Client: How can a binder hold a site that mixes oily and aromatic side chains with polar groups and exposed backbone? The target is a DUF4443 domain-containing protein from Thermoplasmata, possibly just one domain of it, and the binder is a nanobody.

Target sequence: MLILDRDVLPTNSSYTDADVAYVLIYLNSRSHVSRSELSNYLCIGEGSFRGLLSIMVDAGLVGIHRKGIYMMENGRKMYLKMGIRPVDIDIGFTLGTYNQGIKVFAAAGKIGDGMEQVKVSTAYGGVGCTTWVMKNDQIHMPPHWEFSRSNVDASEKIMDEADMHNGDVFLMCGAESPRAARVAAMMVALDLVG

Starting nanobody: QVQLQESGGGLVQAGGSLRLSCAASGNTSRIFLMGWYRQAPGKEREFVAAISNSGSTSYADSVKGRFTISRDNAKNTVYLQMNSLKPEDTAVYYCASIGFGYWGQGTQVTVSS

Predicted structure:
Amino acid sequence: MLILDRDVLPTNSSYTDADVAYVLIYLNSRSHVSRSELSNYLCIGEGSFRGLLSIMVDAGLVGIHRKGIYMMENGRKMYLKMGIRPVDIDIGFTLGTYNQGIKVFAAAGKIGDGMEQVKVSTAYGGVGCTTWVMKNDQIHMPPHWEFSRSNVDASEKIMDEADMHNGDVFLMCGAESPRAARVAAMMVALDLVG
Amino acid sequence: QVQLQESGGGLVQAGGSLRLSCAASGNTSRIFLMGWYRQAPGKEREFVAAISNSGSTSYADSVKGRFTISRDNAKNTVYLQMNSLKPEDTAVYYCASIGFGYWGQGTQVTVSS
């Protein structure tokens, strides 16, 4: 959990910690970004984005400059600690009209039978979540399915495009809108990171 | 929400056959991947077979050539034909909607020597 807690968020808030994470990921490869570019990237309205930005500035994660919004040192530390990377791939194992893949570094030890990931996804607007784990140089689907034995093409695509190493987790969350898929996937990833 | 109900389990002698059924009800329009898992006493639940909407199948090595998974999309039902059964196949068999997190309550298969 980054800085936004369900207990402190307004009822019907249009942003979550998923949006905090996406801002940090987006800024990592960029020096300064305009408010409109970020609000469009998040697919939230200007008013909601101002609220989110105010919280992130107050937390010392980002700053505002004439050239745009930039990531501050505390934001970079949080970004590095997350170990989360969104991955846009099509592997034929989708659950919704829109789907979002996401890699979580070194989180395999936190995966049980995959049910907790589904629960978190649906709590945040997803319609499901498929979980893969990299173990012994193979892709597994909990519980105890060595997925790569009979799903070679999908497994190789996951390994290559998500840059999977032993201990890593790959998630695919589905939803009925692009934003819902992105939020659900990130919230599952953040739950894993702790 | 989706409910899954298994049927077709029972007691059979080694070398025999059983056919398991898993009927899905509720909002089933998006269930892409259905599968069977099993759990023997004192062991962890293990993968048996899976089938996609398009009919693509996957099998655990221990059941390849003996078990066949199939589906009838019109009936929202998945089947597991189990042939050449061995005592090692004795377990509770669970139907699952993979990725959506729905599980049936299980059906017992007992293979006597």
């Amino acid at each position: 959990m980054l800085i936004l807690d369900r207990d402190v968020l307004p009822t019907n808030s249009s942003y979550t910690d998923a949006d905090v994470a996406y801002v940090l990921i987006y800024l990592n490869s960029r020096s300064h970004v305009s408010r409109s570019e970020l609000s469009n990237y998040l697919c939230i309205g200007e008013g909601s984005f101002r609220g989110l930005l105010s919280i992130m500035v107050d937390a010392g994660l980002v700053g505002i400059h004439r050239k745009g919004i930039y990531m501050m040192e505390n934001g970079r530390k949080m970004y590095l600690k997350m170990g989360i990377r969104p991955v846009d791939i099509d592997i034929g194992f989708t659950l919704g009209t829109y789907n979002q893949g996401i890699k979580v570094f070194a989180a395999a030890g936190k995966i049980g039978d995959g049910m907790e990931q589904v629960k978190v996804s649906t709590a945040y607007g997803g319609v499901g979540c498929t979980t893969w784990v990299m173990k012994n140089d193979q892709i597994h689907m909990p519980p105890h399915w060595e997925f790569s034995r009979s799903n070679v093409d999908a497994s190789e695509k996951i390994m290559d495009e998500a840059d999977m190493h032993n201990g890593d987790v790959f998630l695919m969350c589905g939803a009925e809108s692009p934003r819902a898929a992105r939020v659900a996937a990130m919230m599952v990833a953040l739950d894993l990171v702790g | 929400q989706v409910q899954l109900q298994e049927s077709g389990g029972g007691l059979v002698q080694a070398g025999g056959s059983l056919r398991l059924s898993c009927a899905a009800s509720g909002n089933t329009s998006r269930i892409f991947l259905m599968g069977w898992y099993r759990q023997a006493p004192g062991k962890e639940r293990e993968f048996v077979a899976a089938i996609s909407n398009s009919g693509s199948t996957s099998y655990a090595d221990s059941v390849k050539g003996r078990f066949t998974i199939s589906r009838d999309n019109a009936k929202n039902t998945v089947y597991l034909q189990m042939n050449s059964l061995k005592p090692e196949d004795t377990a509770v068999y669970y139907c699952a909607s993979i990725g959506f997190g729905y599980w049936g309550q299980g059906t017992q298969v007992t293979v006597s020597s």

Consultant: It has to cover nonpolar surface while giving buried polar groups hydrogen-bond partners. Every structure and outcome here is computed, so the verdicts come from predictions and not from experiments. Numbering is sequential along each chain, with no antibody scheme. Each variant is compared with the parent, the best design so far.

Client: Binder S58, in CDR2, lies against target W145 and hydrogen-bonds to target S150 and N151. What does S58N do?

Consultant: The variant is less likely to bind, by the model, so the parent stays. No reliable pose emerges. The larger amide may not reproduce serine's hydrogen bonds in this arrangement.

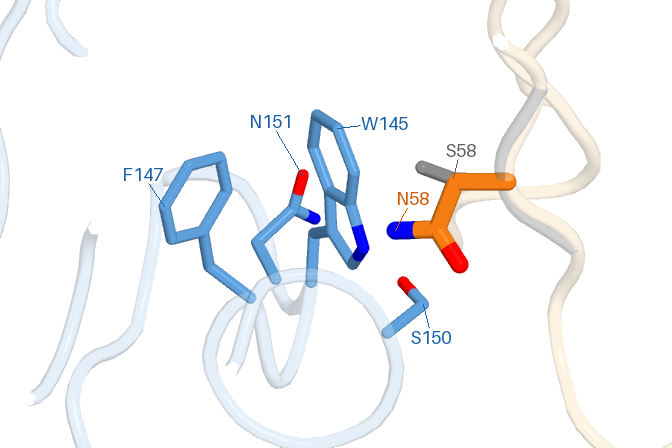
S58N laid onto the earlier pose near target W145, F147, S150 and N151, with the old side chain gray, the new one orange and target residues blue. Only one of the repeated predictions is pictured each time, with dashes for its possible hydrogen bonds; only those that persist from model to model count as bonds in the text.

Client: In CDR3, binder G99 pairs its backbone with that of target C129. And G99D?

Consultant: Predicted binding becomes less likely, and the substitution is dropped. The pose is uncertain, though a short, charged side chain may be costly to bury beside that pairing.

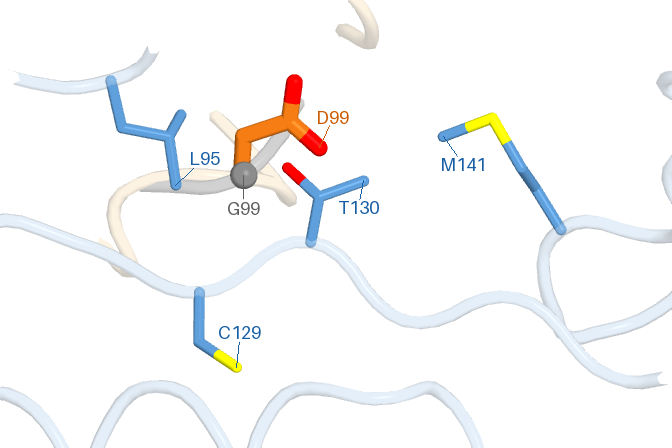
G99D with target L95, C129, T130 and M141.

Client: What about S58P, at the serine touching target W145, S150 and N151?

Consultant: The model finds it less likely to bind and cannot place it with confidence. Proline lacks the hydroxyl and restricts the backbone, and either could matter. Serine stays.

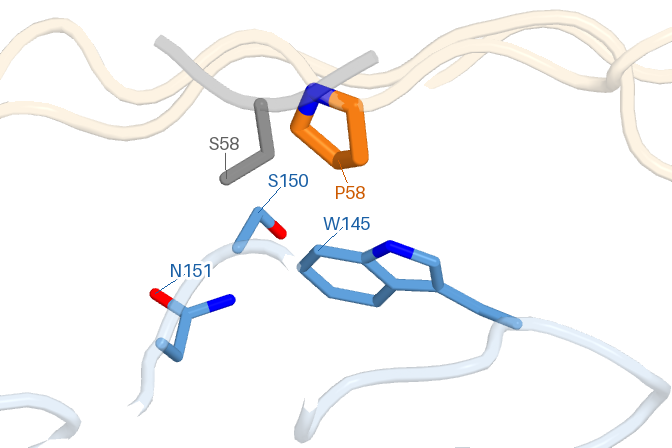
S58P with target W145, S150 and N151.

Client: Binder L33, in CDR1, rests on target F93 and W145. How does L33M fare?

Consultant: It is about as likely to bind, by the model, and is not kept. Methionine meets the same rings, so one aliphatic chain apparently stands in for another.

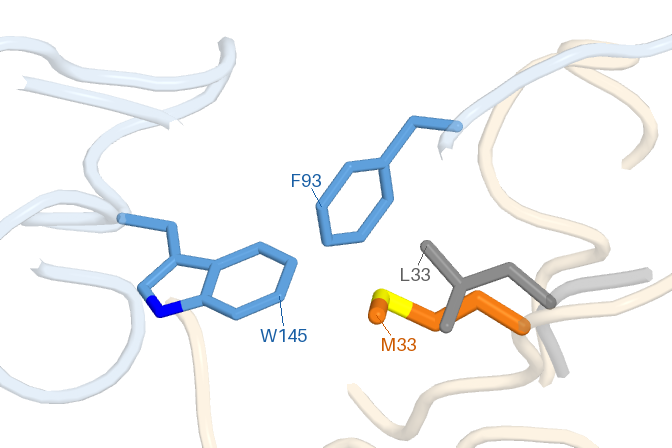
L33M with target F93 and W145.

Client: Suppose A50S, S58I and F100L come together. Binder A50 touches target W145, S58 contacts W145, S150 and N151, and CDR3's F100 covers target L95 and V127.

Consultant: That variant is predicted less likely to bind, and none of it carries forward. With no dependable pose, the blame cannot be divided among the substitutions.

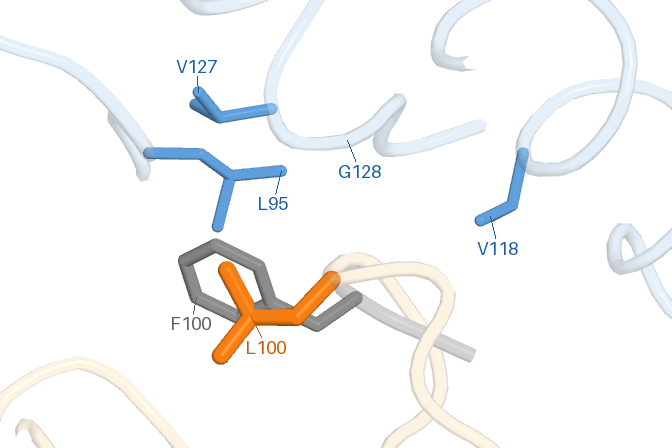
F100L, one of the combined substitutions, with target L95, V118, V127 and G128.

Client: And S58E, putting an acid where serine hydrogen-bonds to target S150 and N151?

Consultant: Less likely to bind, by the model, again without a trustworthy pose. The parent stays, and its arrangement seems to rely on that small hydroxyl.

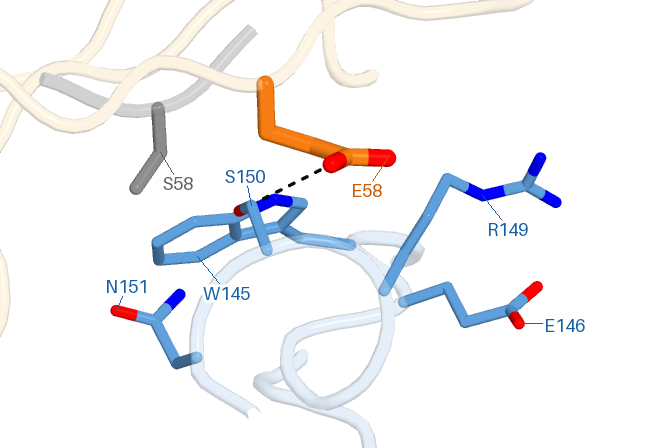
S58E with target W145, E146, R149, S150 and N151.

Client: What does F100L do alone, replacing the ring that covers target L95 and V127?

Consultant: The predicted chance of binding hardly moves, so the parent stays. Leucine only grazes target V118, V127 and G128, and binder S58 loses its hydrogen bond to S150. The ring seems dispensable, which points to A50S, S58I or the combination as the earlier trouble.

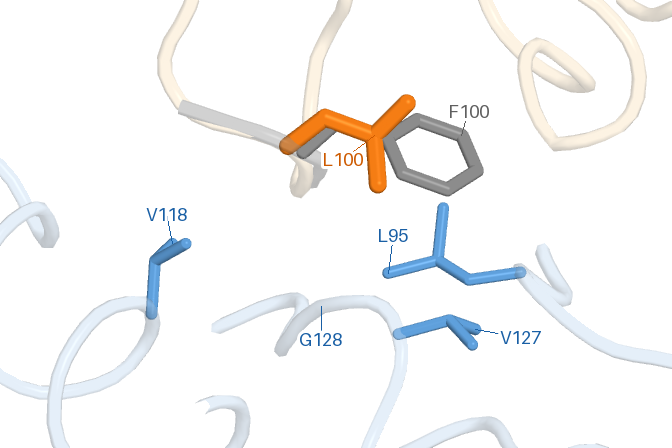
F100L with target L95, V118, V127 and G128.

Client: How about G99Q, at the glycine whose backbone pairs with target C129?

Consultant: This variant is more likely to bind, by the model, and becomes the parent. Glutamine keeps the pairing, lies against target L95 and T130, and hydrogen-bonds to T130. Longer than aspartate and uncharged, it plausibly fills space without burying a charge. The pose shifts, and binder R30 settles onto target L95 and G96 while losing a salt bridge to E176.

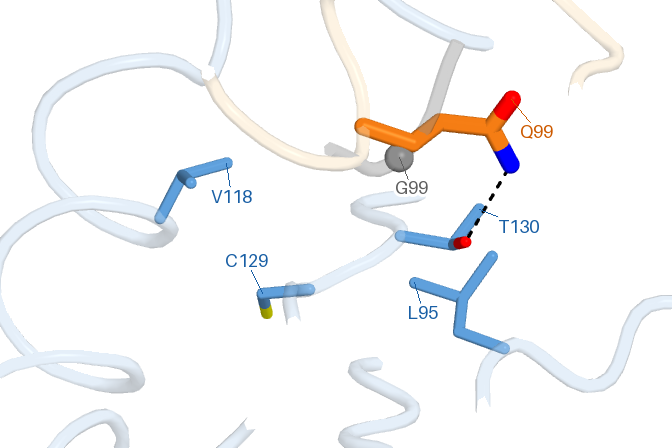
G99Q with target L95, V118, C129 and T130.

Client: In this parent, binder L33 touches target M141. What happens with L33F?

Consultant: The model rates it more likely to bind, so F33 joins Q99 in the parent. The pose moves again, and the ring meets target F93, W145 and F147. A broad aromatic face probably fits this cluster better than an aliphatic chain does.

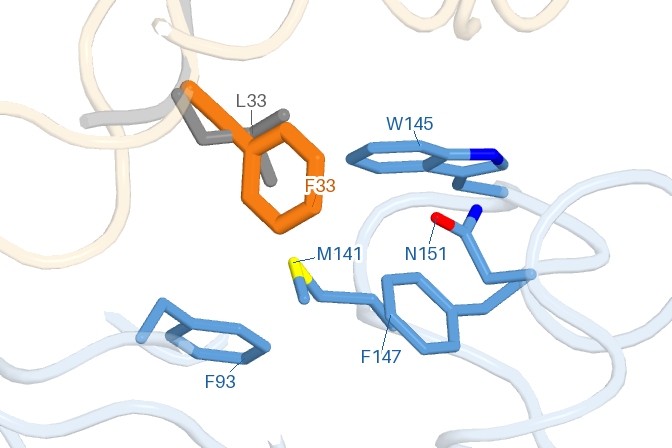
L33F, with the old binder laid onto the new pose, near target F93, M141, W145, F147 and N151.

Client: Binder R30, in CDR1, now lies on target G96 and hydrogen-bonds to its backbone and to T97. What of R30K?

Consultant: By the model it is less likely to bind, and arginine stays. Lysine merely brushes the target from T94 to T97. Positive charge alone seems insufficient without arginine's flat guanidinium and its spread of hydrogen-bond donors.

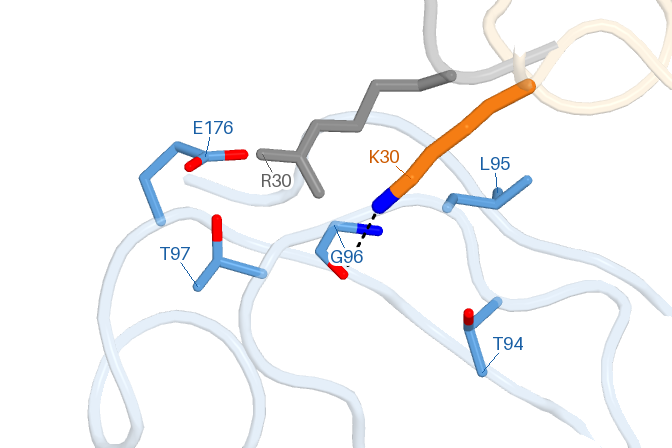
R30K with target T94, L95, G96, T97 and E176.

Client: And R30S, a short side chain in place of those contacts with target G96 and T97?

Consultant: Binding is far less likely in the prediction, and the parent stays. Serine scarcely reaches target T94 and L95, and binder D61 loses its salt bridge to target R149. Giving up length as well as the guanidinium may loosen the wider interface.

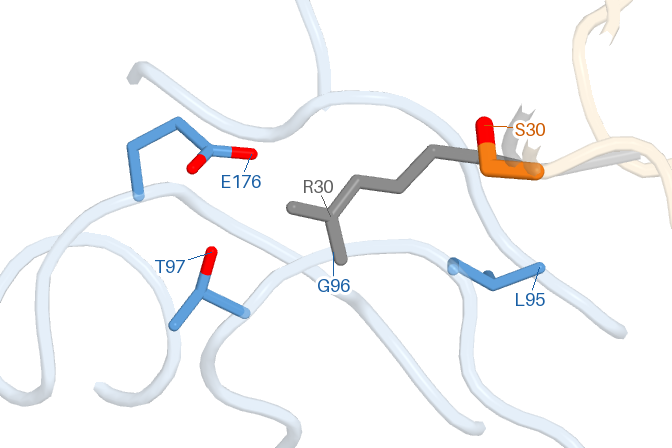
R30S with target L95, G96, T97 and E176.

Client: Binder I98, in CDR3, sits against target M115 and M141. What does I98Y do?

Consultant: It is less likely to bind, by the model, and is set aside. Tyrosine keeps only M115, and the pose shifts. Binder Y37 gains a hydrogen bond to target D113, but R30 loses target T97 and F33 loses F147. The ring may be too bulky here.

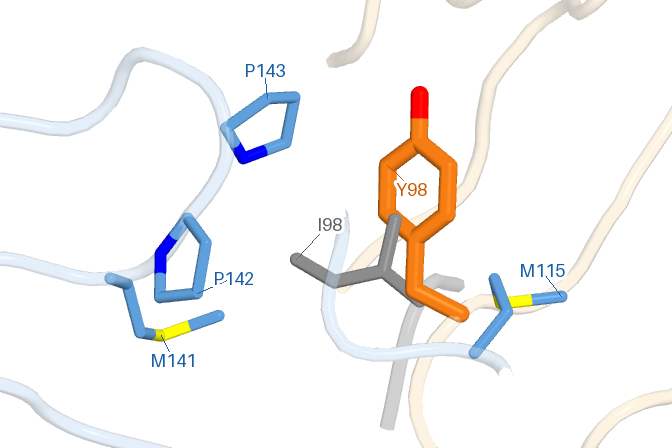
I98Y with target M115, M141, P142 and P143.

Client: Consider S56D, S58N and F100N together. Binder S56, in CDR2, has no steady contact, S58 touches target W145 and hydrogen-bonds to S150, and F100 covers target L95 and V127.

Consultant: The variant is predicted more likely to bind, and all three enter the parent. In a shifted pose, D56 hydrogen-bonds to target S150, N58 rests on W145, and N100 makes little contact. Binder R30 trades target T97 for hydrogen bonds to T94, which binder F32 now also touches. D56 may relieve position 58 of bonding to S150, explaining why asparagine is now tolerated. But the parent has also changed since S58N alone, and no substitution can take sole credit.

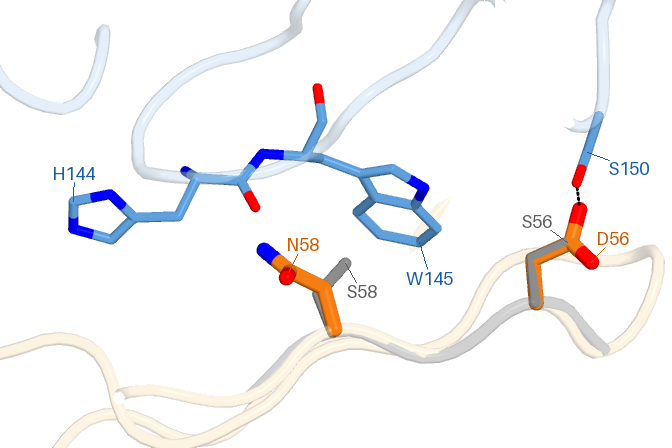
S58N and S56D, with the old binder laid onto the new pose, near target H144, W145 and S150.

Client: Binder N53, in CDR2, has no lasting contact with the target. What about N53R?

Consultant: The model finds binding about equally likely, so the parent stays. Arginine finds no steady partner either.

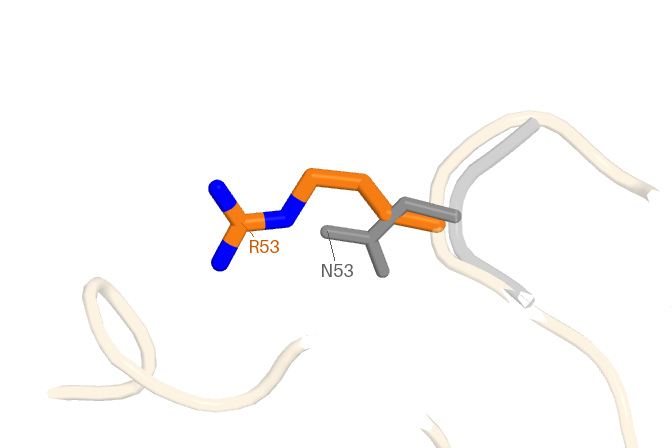
N53R, with no target residue close enough to draw.

Client: Binder F33 now contacts target F93, M141, W145 and F147. How does F33I fare?

Consultant: It is far less likely to bind, by the model, and phenylalanine stays. Isoleucine retains only M141, and binder R30 loses its hydrogen bonds to target T94. Hydrophobicity alone apparently cannot replace a ring that spans the cluster.

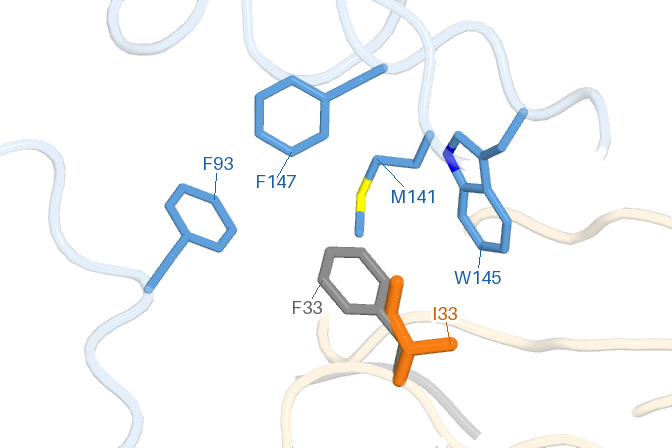
F33I with target F93, M141, W145 and F147.

Client: And S54D, at a binder CDR2 serine without a steady target contact?

Consultant: The predicted likelihood of binding is essentially unchanged, and it is not kept. Aspartate also stays clear of the target, presumably leaving its charge in water.

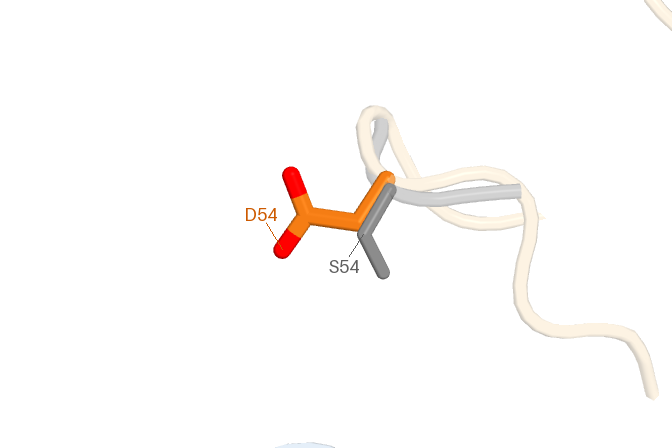
S54D, with no target residue close enough to draw.

Client: Which design comes out best overall?

Consultant: The one carrying L33F, S56D, S58N, G99Q and F100N. By the model it is far more likely to bind than the start, and its predicted interface is confident.

Final sequence: QVQLQESGGGLVQAGGSLRLSCAASGNTSRIFFMGWYRQAPGKEREFVAAISNSGDTNYADSVKGRFTISRDNAKNTVYLQMNSLKPEDTAVYYCASIQNGYWGQGTQVTVSS

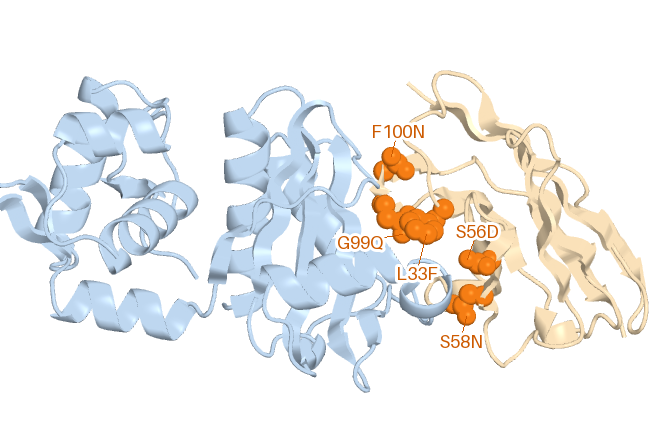
The whole final complex, with the target pale blue, the binder pale orange and side chains that differ from the start as orange spheres.

Client: So what does this target want from a binder?

Consultant: The predictions favor an aromatic ring at binder position 33, among target F93, W145 and F147, and arginine at 30, hydrogen-bonding along the target loop around T94 and G96. They favor neutral glutamine at 99, lying on L95 and T130 while its backbone pairs with C129, and compact isoleucine at 98 against M115. CDR2 seems to need a hydrogen-bond partner for target S150, either serine at 58 or, in the final combination, aspartate at 56.

Position 100 appears not to need a ring, and the charges tried at 53 and 54 make little difference. The predictions argue against lysine or serine at 30, isoleucine at 33, tyrosine at 98, aspartate at 99, and replacing S58 with nothing else to engage target S150.